# Fitting a minibinder to a Gilvibacter TonB-dependent receptor

The site on this TonB-dependent receptor from Gilvibacter mixes greasy leucine and isoleucine side chains with threonine hydroxyls, acidic groups and exposed backbone. The chemical problem for a 90-residue minibinder is to cover the nonpolar surface without stranding polar groups that would otherwise bond to water.

Target sequence, possibly one domain of the receptor: MLSLFANPVFAQARTVSGVVSSTDGPLEGATVILKGSLDYVITDEDGKFEFPRELNKDDVLLITALGLEDAEVVIEADTNFISPILADDPVVIIAALRTEPSKKSQQPEQQ

Starting binder: ETYYLYRLEAYLEDGVWRFRPKGEDPIIEQANLDKLTISANASDDEIKKIIAKRLAKLKDYIFVVVLGPPQKLKGRLMRRVFIFQRPKNQ

Folding the sequences together gives this model.
């Protein structure tokens, strides 16, 4: 009789999948990253992903895409499917800072 | 081993990729990536190697560079650059 149950105690790791969306629907090309690791996946044309390794309770997924705000999802004990919706990102603020500064004033400064 | 994540955006301008941080990320200044240009004809592997070479000057760390696919955003061709950092062997 082989011990097929030998490690259920730690088998809280689970496959997590999901659909990433923007306000305009499912989002292709979003990146889902396990924080603290090198593990990631990119969503398909339907916004779908399956994370390439099993995840544990309290793992954090960072979901990010060009032009959209990041989302973070904390994996719970019963999480196996997530449907995060990314909000529009404010217009690229760093790009604005990269251009000519909008000189707000040339007022004399008394120090 | 825990990796810290930096994010940059690459944008295409005048035949070269240029780089800027997403937000106020200090890695671009620390590694002088804000002045880096890379030919638009460079392969993904070449782009990653050039960035990694700049990052290697920041001693005591291991960096891994990942490129997102090119996408058009507001009339500009752009891509994400992910920079994972961890301390060297502790």
């Amino acid at each position: 009789m082989l011990s097929l149950f030998a490690n259920p105690v730690f088998a809280q790791a689970r496959t997590v999948s999901g659909v990433v969306s923007s306000t305009d629907g499912p989002l292709e090309g979003a990146t889902v990253i396990l924080k603290g690791s090198l593990d990631y996946v990119i969503t398909d044309e339907d916004g779908k992903f399956e994370f390439p390794r099993e995840l544990n309770k309290d793992d954090v997924l960072l979901i990010t895409a060009l032009g959209l705000e990041d989302a973070e999802v904390v994996i719970e004990a019963d999480t196996n499917f997530i449907s995060p919706i990314l909000a529009d990102d404010p217009v690229v603020i760093i790009a604005a800072l990269r251009t000519e500064p909008s000189k707000k004033s040339q007022q004399p400064e008394q120090q | 081993e825990t990796y810290y994540l930096y994010r940059l955006e690459a944008y295409l301008e005048d035949g070269v990729w240029r780089f800027r941080p997403k937000g106020e990320d200090p890695i671009i200044e620390q590694a002088n990536l804000d002045k880096l240009t890379i030919s638009a004809n460079a392969s993904d592997d070449e782009i990653k190697k050039i960035i990694a070479k700049r990052l290697a000057k920041l001693k005591d760390y291991i960096f891994v560079v990942v490129l997102g696919p090119p996408q058009k955003l507001k009339g500009r061709l752009m891509r994400r650059v992910f920079i994972f950092q961890r301390p060297k062997n502790q």

All structures and changes in binding described here are computational predictions, not observations. Each design is compared with the current lead, the best design so far, beginning with the starting binder.

## F82Q

Q: What happens when glutamine replaces the binder's Phe82, in strand 5?

A: The design is far inferior by the score. Phe82 lies against the target's Thr31, Ile33 and Thr64, whereas the mutant cannot be placed reliably. A flexible amide probably cannot replace the ring's broad nonpolar face.

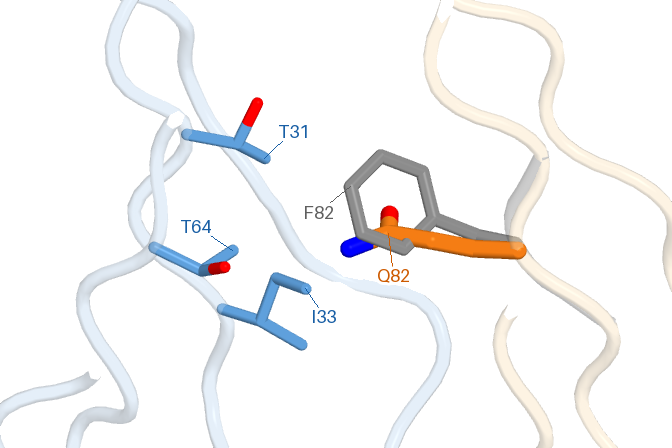
F82Q near target Thr31, Ile33 and Thr64, with the old side chain gray, the new one orange and target residues blue. These views use one predicted model apiece and draw its polar contacts as dashes; only those that persist from model to model count as bonds in the text.

## F84K

Q: How does lysine fare in place of the binder's Phe84, on the same strand?

A: The calculation strongly disfavors it. Phe84 covers the target's Ile33 and Leu38, and with lysine no dependable complex emerges. Trading a ring for a charge on this greasy patch is the likely cost.

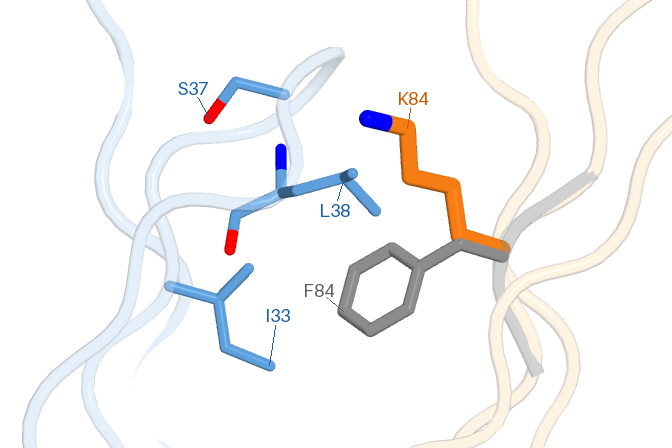
F84K beside target Ile33, Ser37 and Leu38.

## L5V

Q: What follows from shortening the binder's Leu5, in strand 1, to valine?

A: The score is essentially unchanged. Either residue only grazes the target's Ile33 and Leu62. Elsewhere, binder Arg7 reaches target Leu62 and binder Lys22 bonds to target Leu68's backbone, while binder Arg80 loses its bond to target Ala65.

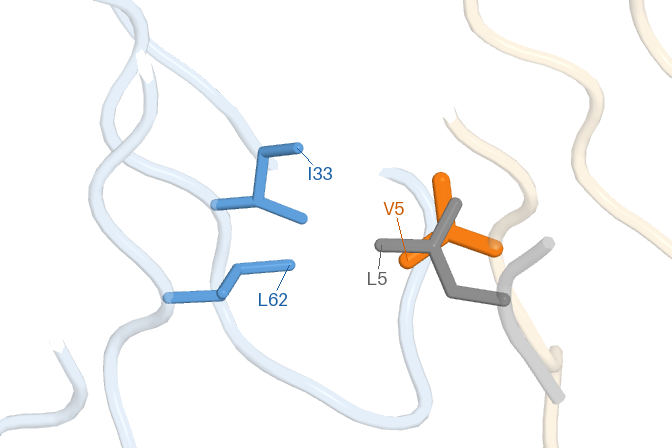
L5V near target Ile33 and Leu62.

## L73V

Q: And the same substitution at the binder's Leu73, in strand 4?

A: The calculation has no clear preference. The binder resettles, and this position moves from the target's Gly67 to Leu66. Binder Arg80 loses hydrogen bonds to target Thr64 and Ala65, but binder Arg7 and Lys22 gain bonds in that region, perhaps compensating.

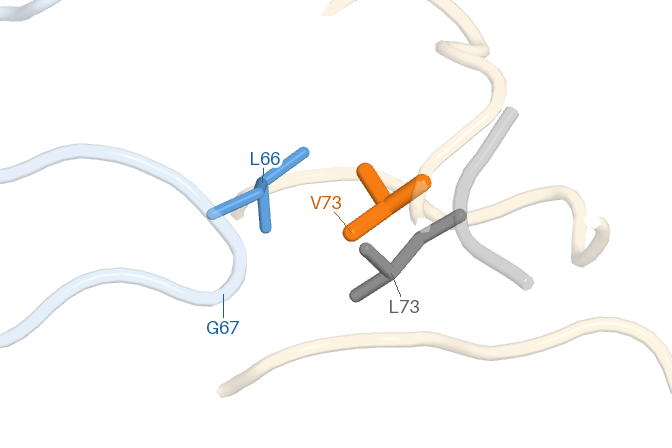
L73V with target Leu66 and Gly67.

## Y3K

Q: What does lysine do in place of Tyr3, in a binder loop?

A: It is heavily disfavored by the calculation. Tyr3 rests on the target's Ser37 and Leu38 and makes a backbone-to-backbone hydrogen bond with Gly36. The mutant has no credible docking, suggesting that the ring helps hold this segment in place.

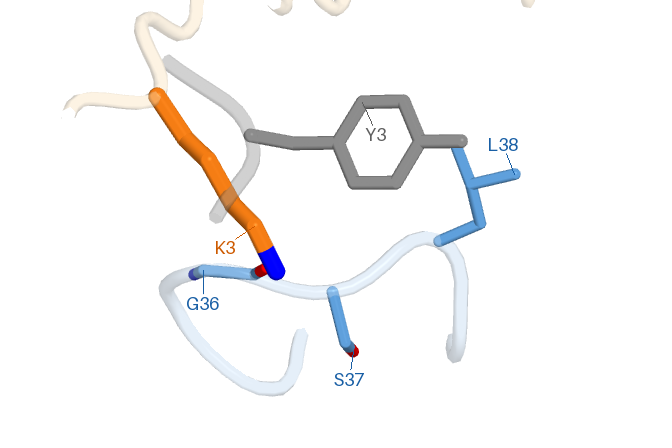
Y3K beside target Gly36, Ser37 and Leu38.

## P70I

Q: What is the effect of isoleucine at the binder's loop residue Pro70?

A: This design is superior by the score and becomes the current lead. Neither residue keeps a consistent contact with the target, so contacts do not explain the gain. Removing proline's backbone constraint may help the loop.

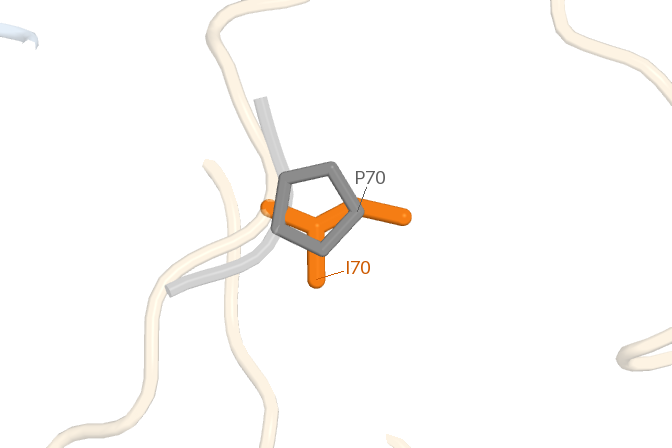
P70I, with no target residue close enough to show.

## E9F

Q: How does phenylalanine compare with the binder's Glu9, in strand 1?

A: By the score, it is inferior. Glu9 leans on the target's Leu66, while the ring meets Ala95 instead. Binder Lys74 and Met78 also pick up target Leu97 and Ala96, respectively, but these additions apparently do not repay the change near Leu66.

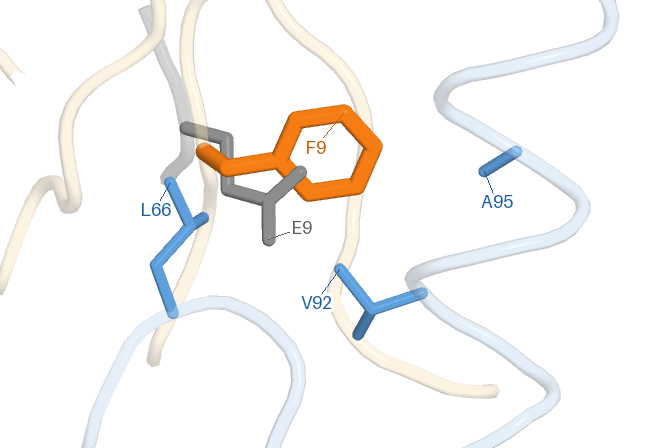
E9F among target Leu66, Val92 and Ala95.

## Y3E

Q: What if the binder's Tyr3 becomes glutamate?

A: The result is far inferior by the score. Tyrosine's hold on target Gly36, Ser37 and Leu38 gives way to an uncertain placement of the binder. Both charges fare badly, which points to the missing ring or to charge itself.

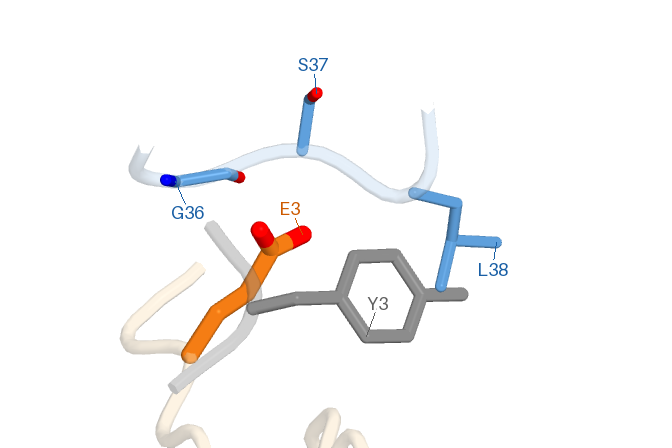
Y3E beside target Gly36, Ser37 and Leu38.

## R7V

Q: How does valine serve in place of the binder's Arg7, in strand 1?

A: The calculation disfavors it by a wide margin. In the current lead, Arg7 hydrogen-bonds to the target's Thr64 and forms a salt bridge with Asp70. Valine's short hydrocarbon side chain can do neither, plausibly explaining why no convincing complex is found.

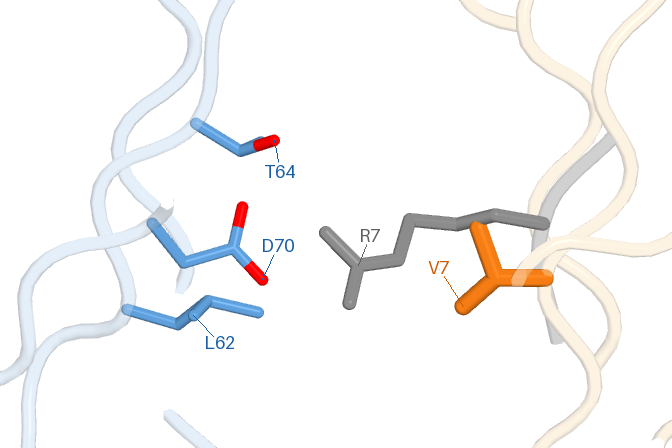
R7V near target Leu62, Thr64 and Asp70.

## V64A

Q: What comes of trimming the binder's Val64, in strand 3, to alanine?

A: The two designs are about level by the score. Contact with the target's Leu38 fades to a light touch, while the binder shifts and its Tyr3 settles against target Gly36. Valine's extra bulk seems dispensable.

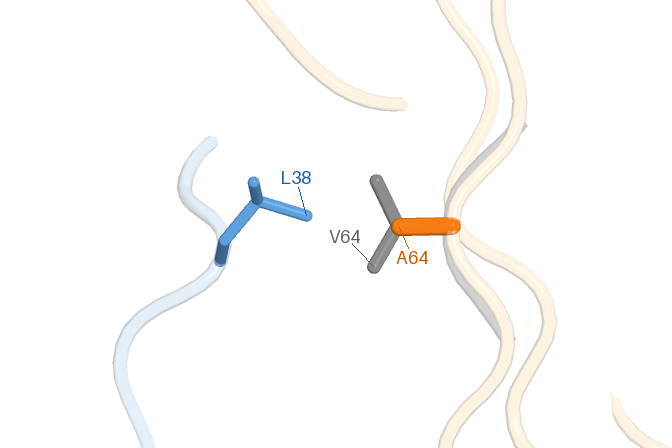
V64A next to target Leu38.

## R7Q

Q: What does glutamine bring in place of the binder's Arg7?

A: The calculation favors it, and it joins P70I in the current lead. Gln7 hydrogen-bonds to the target's Thr64 and Asp70, and as the binder adjusts, its Lys22 takes over the salt bridge to Asp70. Taken with R7V, this suggests that position 7 needs hydrogen bonding rather than charge.

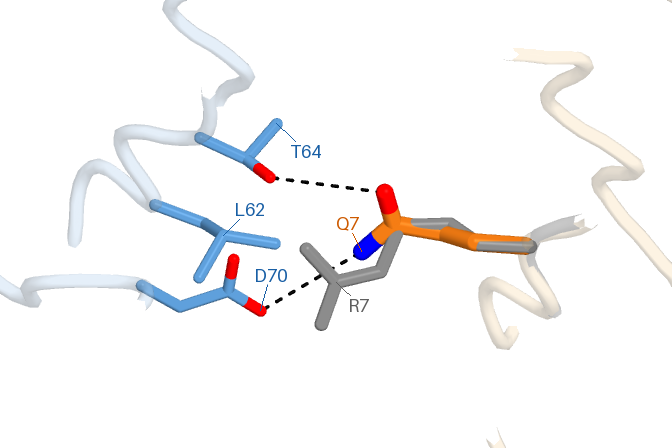
R7Q near target Leu62, Thr64 and Asp70.

## I70E

Q: What happens when the binder's Ile70 becomes glutamate?

A: The score hardly moves, and isoleucine stays. The binder repositions, but neither residue has a lasting target contact. Since such different side chains perform alike, the earlier gain may come from losing proline.

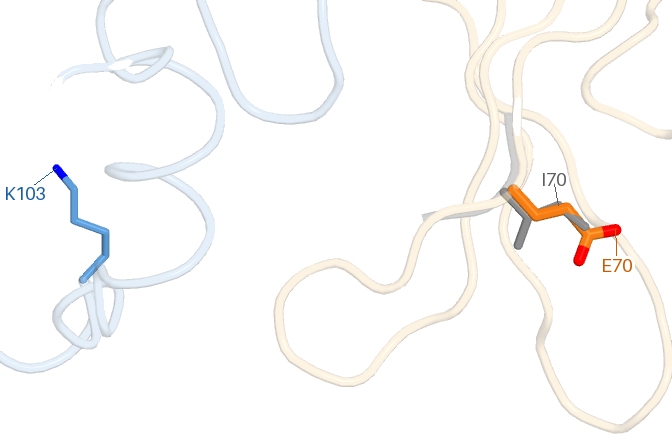
I70E with target Lys103.

## Q71H

Q: How does histidine do at the binder's Gln71, in strand 4?

A: It is disfavored by the calculation. Gln71 touches the target's Leu66 and hydrogen-bonds to the backbone of Glu28. In a shifted complex, histidine keeps Leu66 and meets Gly29 but lacks that bond, perhaps because its rigid ring cannot match the amide's reach.

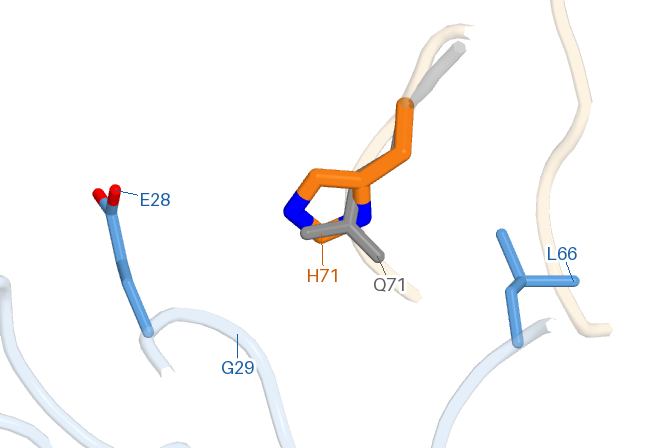
Q71H among target Glu28, Gly29 and Leu66.

## F82L

Q: What does leucine make of the binder's Phe82 position?

A: The design is inferior by the score. Leucine only brushes the target's Thr31 and Ile33 and loses Thr64, which binder Gln7 now presses against as the binder moves. Nonpolar character alone seems insufficient without the ring's size and flat shape.

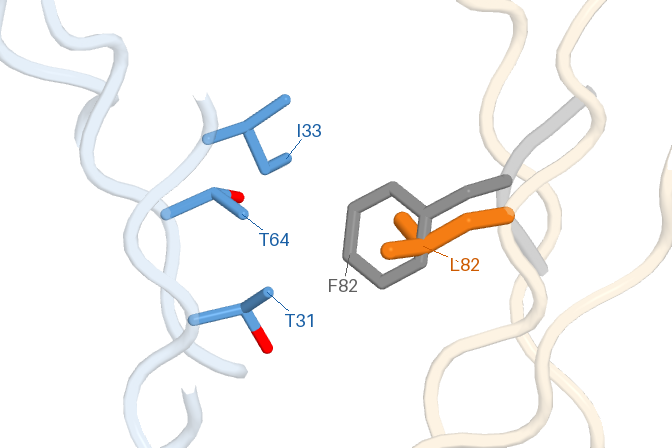
F82L facing target Thr31, Ile33 and Thr64.

## F82Y

Q: And tyrosine in place of the binder's Phe82?

A: It roughly ties by the score, so phenylalanine remains. Tyrosine still covers the target's Thr31 and Ile33 and adds a hydrogen bond to Thr31. However, the binder shifts, the ring leaves target Thr64, and binder Arg80 loses its bond to that threonine, possibly cancelling the gain.

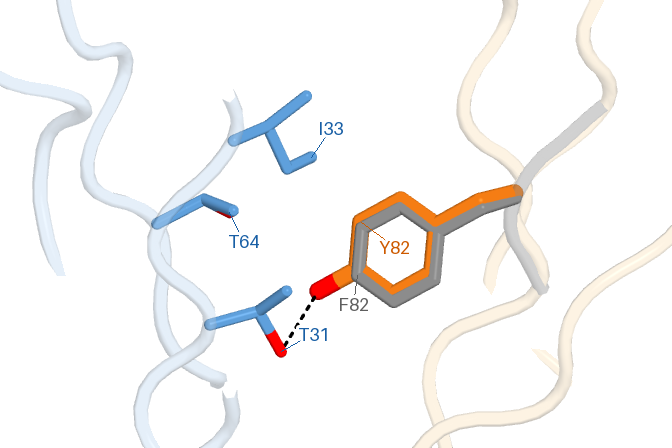
F82Y facing target Thr31, Ile33 and Thr64.

## R80Q

Q: What results from glutamine at the binder's Arg80, in strand 5?

A: The mutation is favored by the calculation and is carried into the current lead. Arg80 hydrogen-bonds to the target's Thr64 and the backbone of Ala65, whereas Gln80 keeps the Thr64 bond and nestles against Ala65 and Leu66. As the binder resettles, its Lys22 gains bonds to target Thr64 and the backbones of Ala65 and Leu68. The smaller, neutral residue may make room for that lysine.

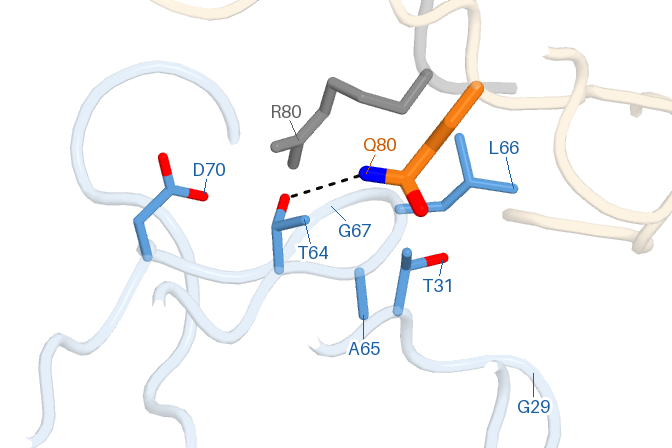
R80Q with target residues including Thr64, Ala65 and Leu66.

## Y3Q

Q: How does glutamine compare with the binder's Tyr3?

A: The score marks it as inferior. Gln3 lies along the target's Gly36, Ser37 and Leu38, but the backbone hydrogen bond to Gly36 disappears. A neutral residue seems less disruptive than a charged one, though the ring apparently positions the backbone better.

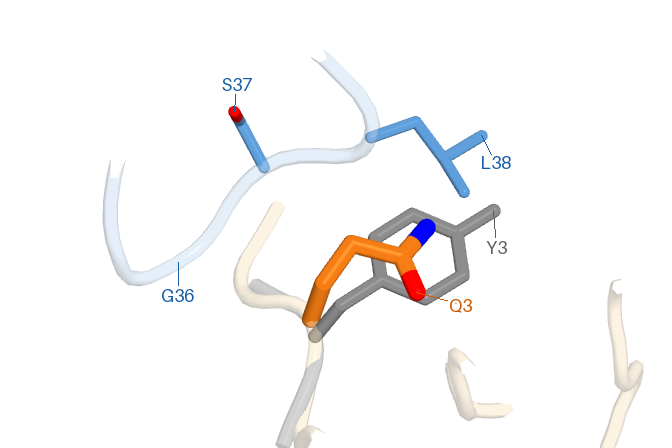
Y3Q beside target Gly36, Ser37 and Leu38.

## E1G

Q: What happens when the binder's N-terminal Glu1 becomes glycine?

A: The calculation is indifferent, and the current lead stands. Both residues merely skim the target's Gly36, so this side chain probably contributes little.

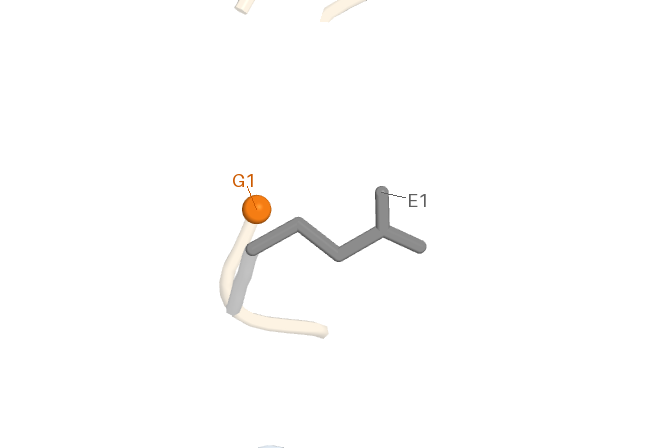
E1G, with no target residue near enough to draw.

## R7Q + P70I + R80Q

The best design overall carries these three mutations. It is far superior to the starting binder by the score, and its interface is predicted with confidence.

Final binder: ETYYLYQLEAYLEDGVWRFRPKGEDPIIEQANLDKLTISANASDDEIKKIIAKRLAKLKDYIFVVVLGPIQKLKGRLMRQVFIFQRPKNQ

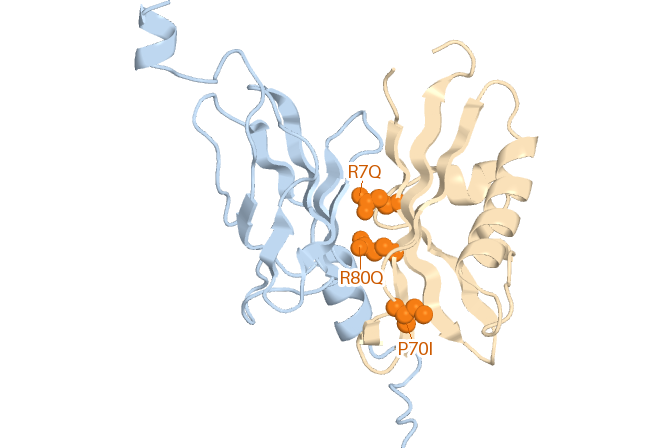
The final complex, with the target pale blue, the binder pale orange and the side chains changed by R7Q + P70I + R80Q as orange spheres.

## What this target wants

The predictions favor aromatic rings on the binder: Phe82 or Tyr82 over the target's Thr31 and Ile33, Phe84 over Ile33 and Leu38, and Tyr3 along Gly36 to Leu38. Around the target's Thr64 and Asp70, they favor neutral hydrogen-bonding glutamines at binder positions 7 and 80, with binder Lys22 supplying the charge. Near target Leu66, they favor keeping binder Glu9 and Gln71, the latter bonded to the backbone of target Glu28.

Binder position 70 appears better without proline, and positions 1, 5, 64 and 73 tolerate the smaller residues tried. The predictions argue against lysine at binder position 3 or 84, glutamate or glutamine at 3, glutamine or leucine at 82, valine at 7, phenylalanine at 9 and histidine at 71.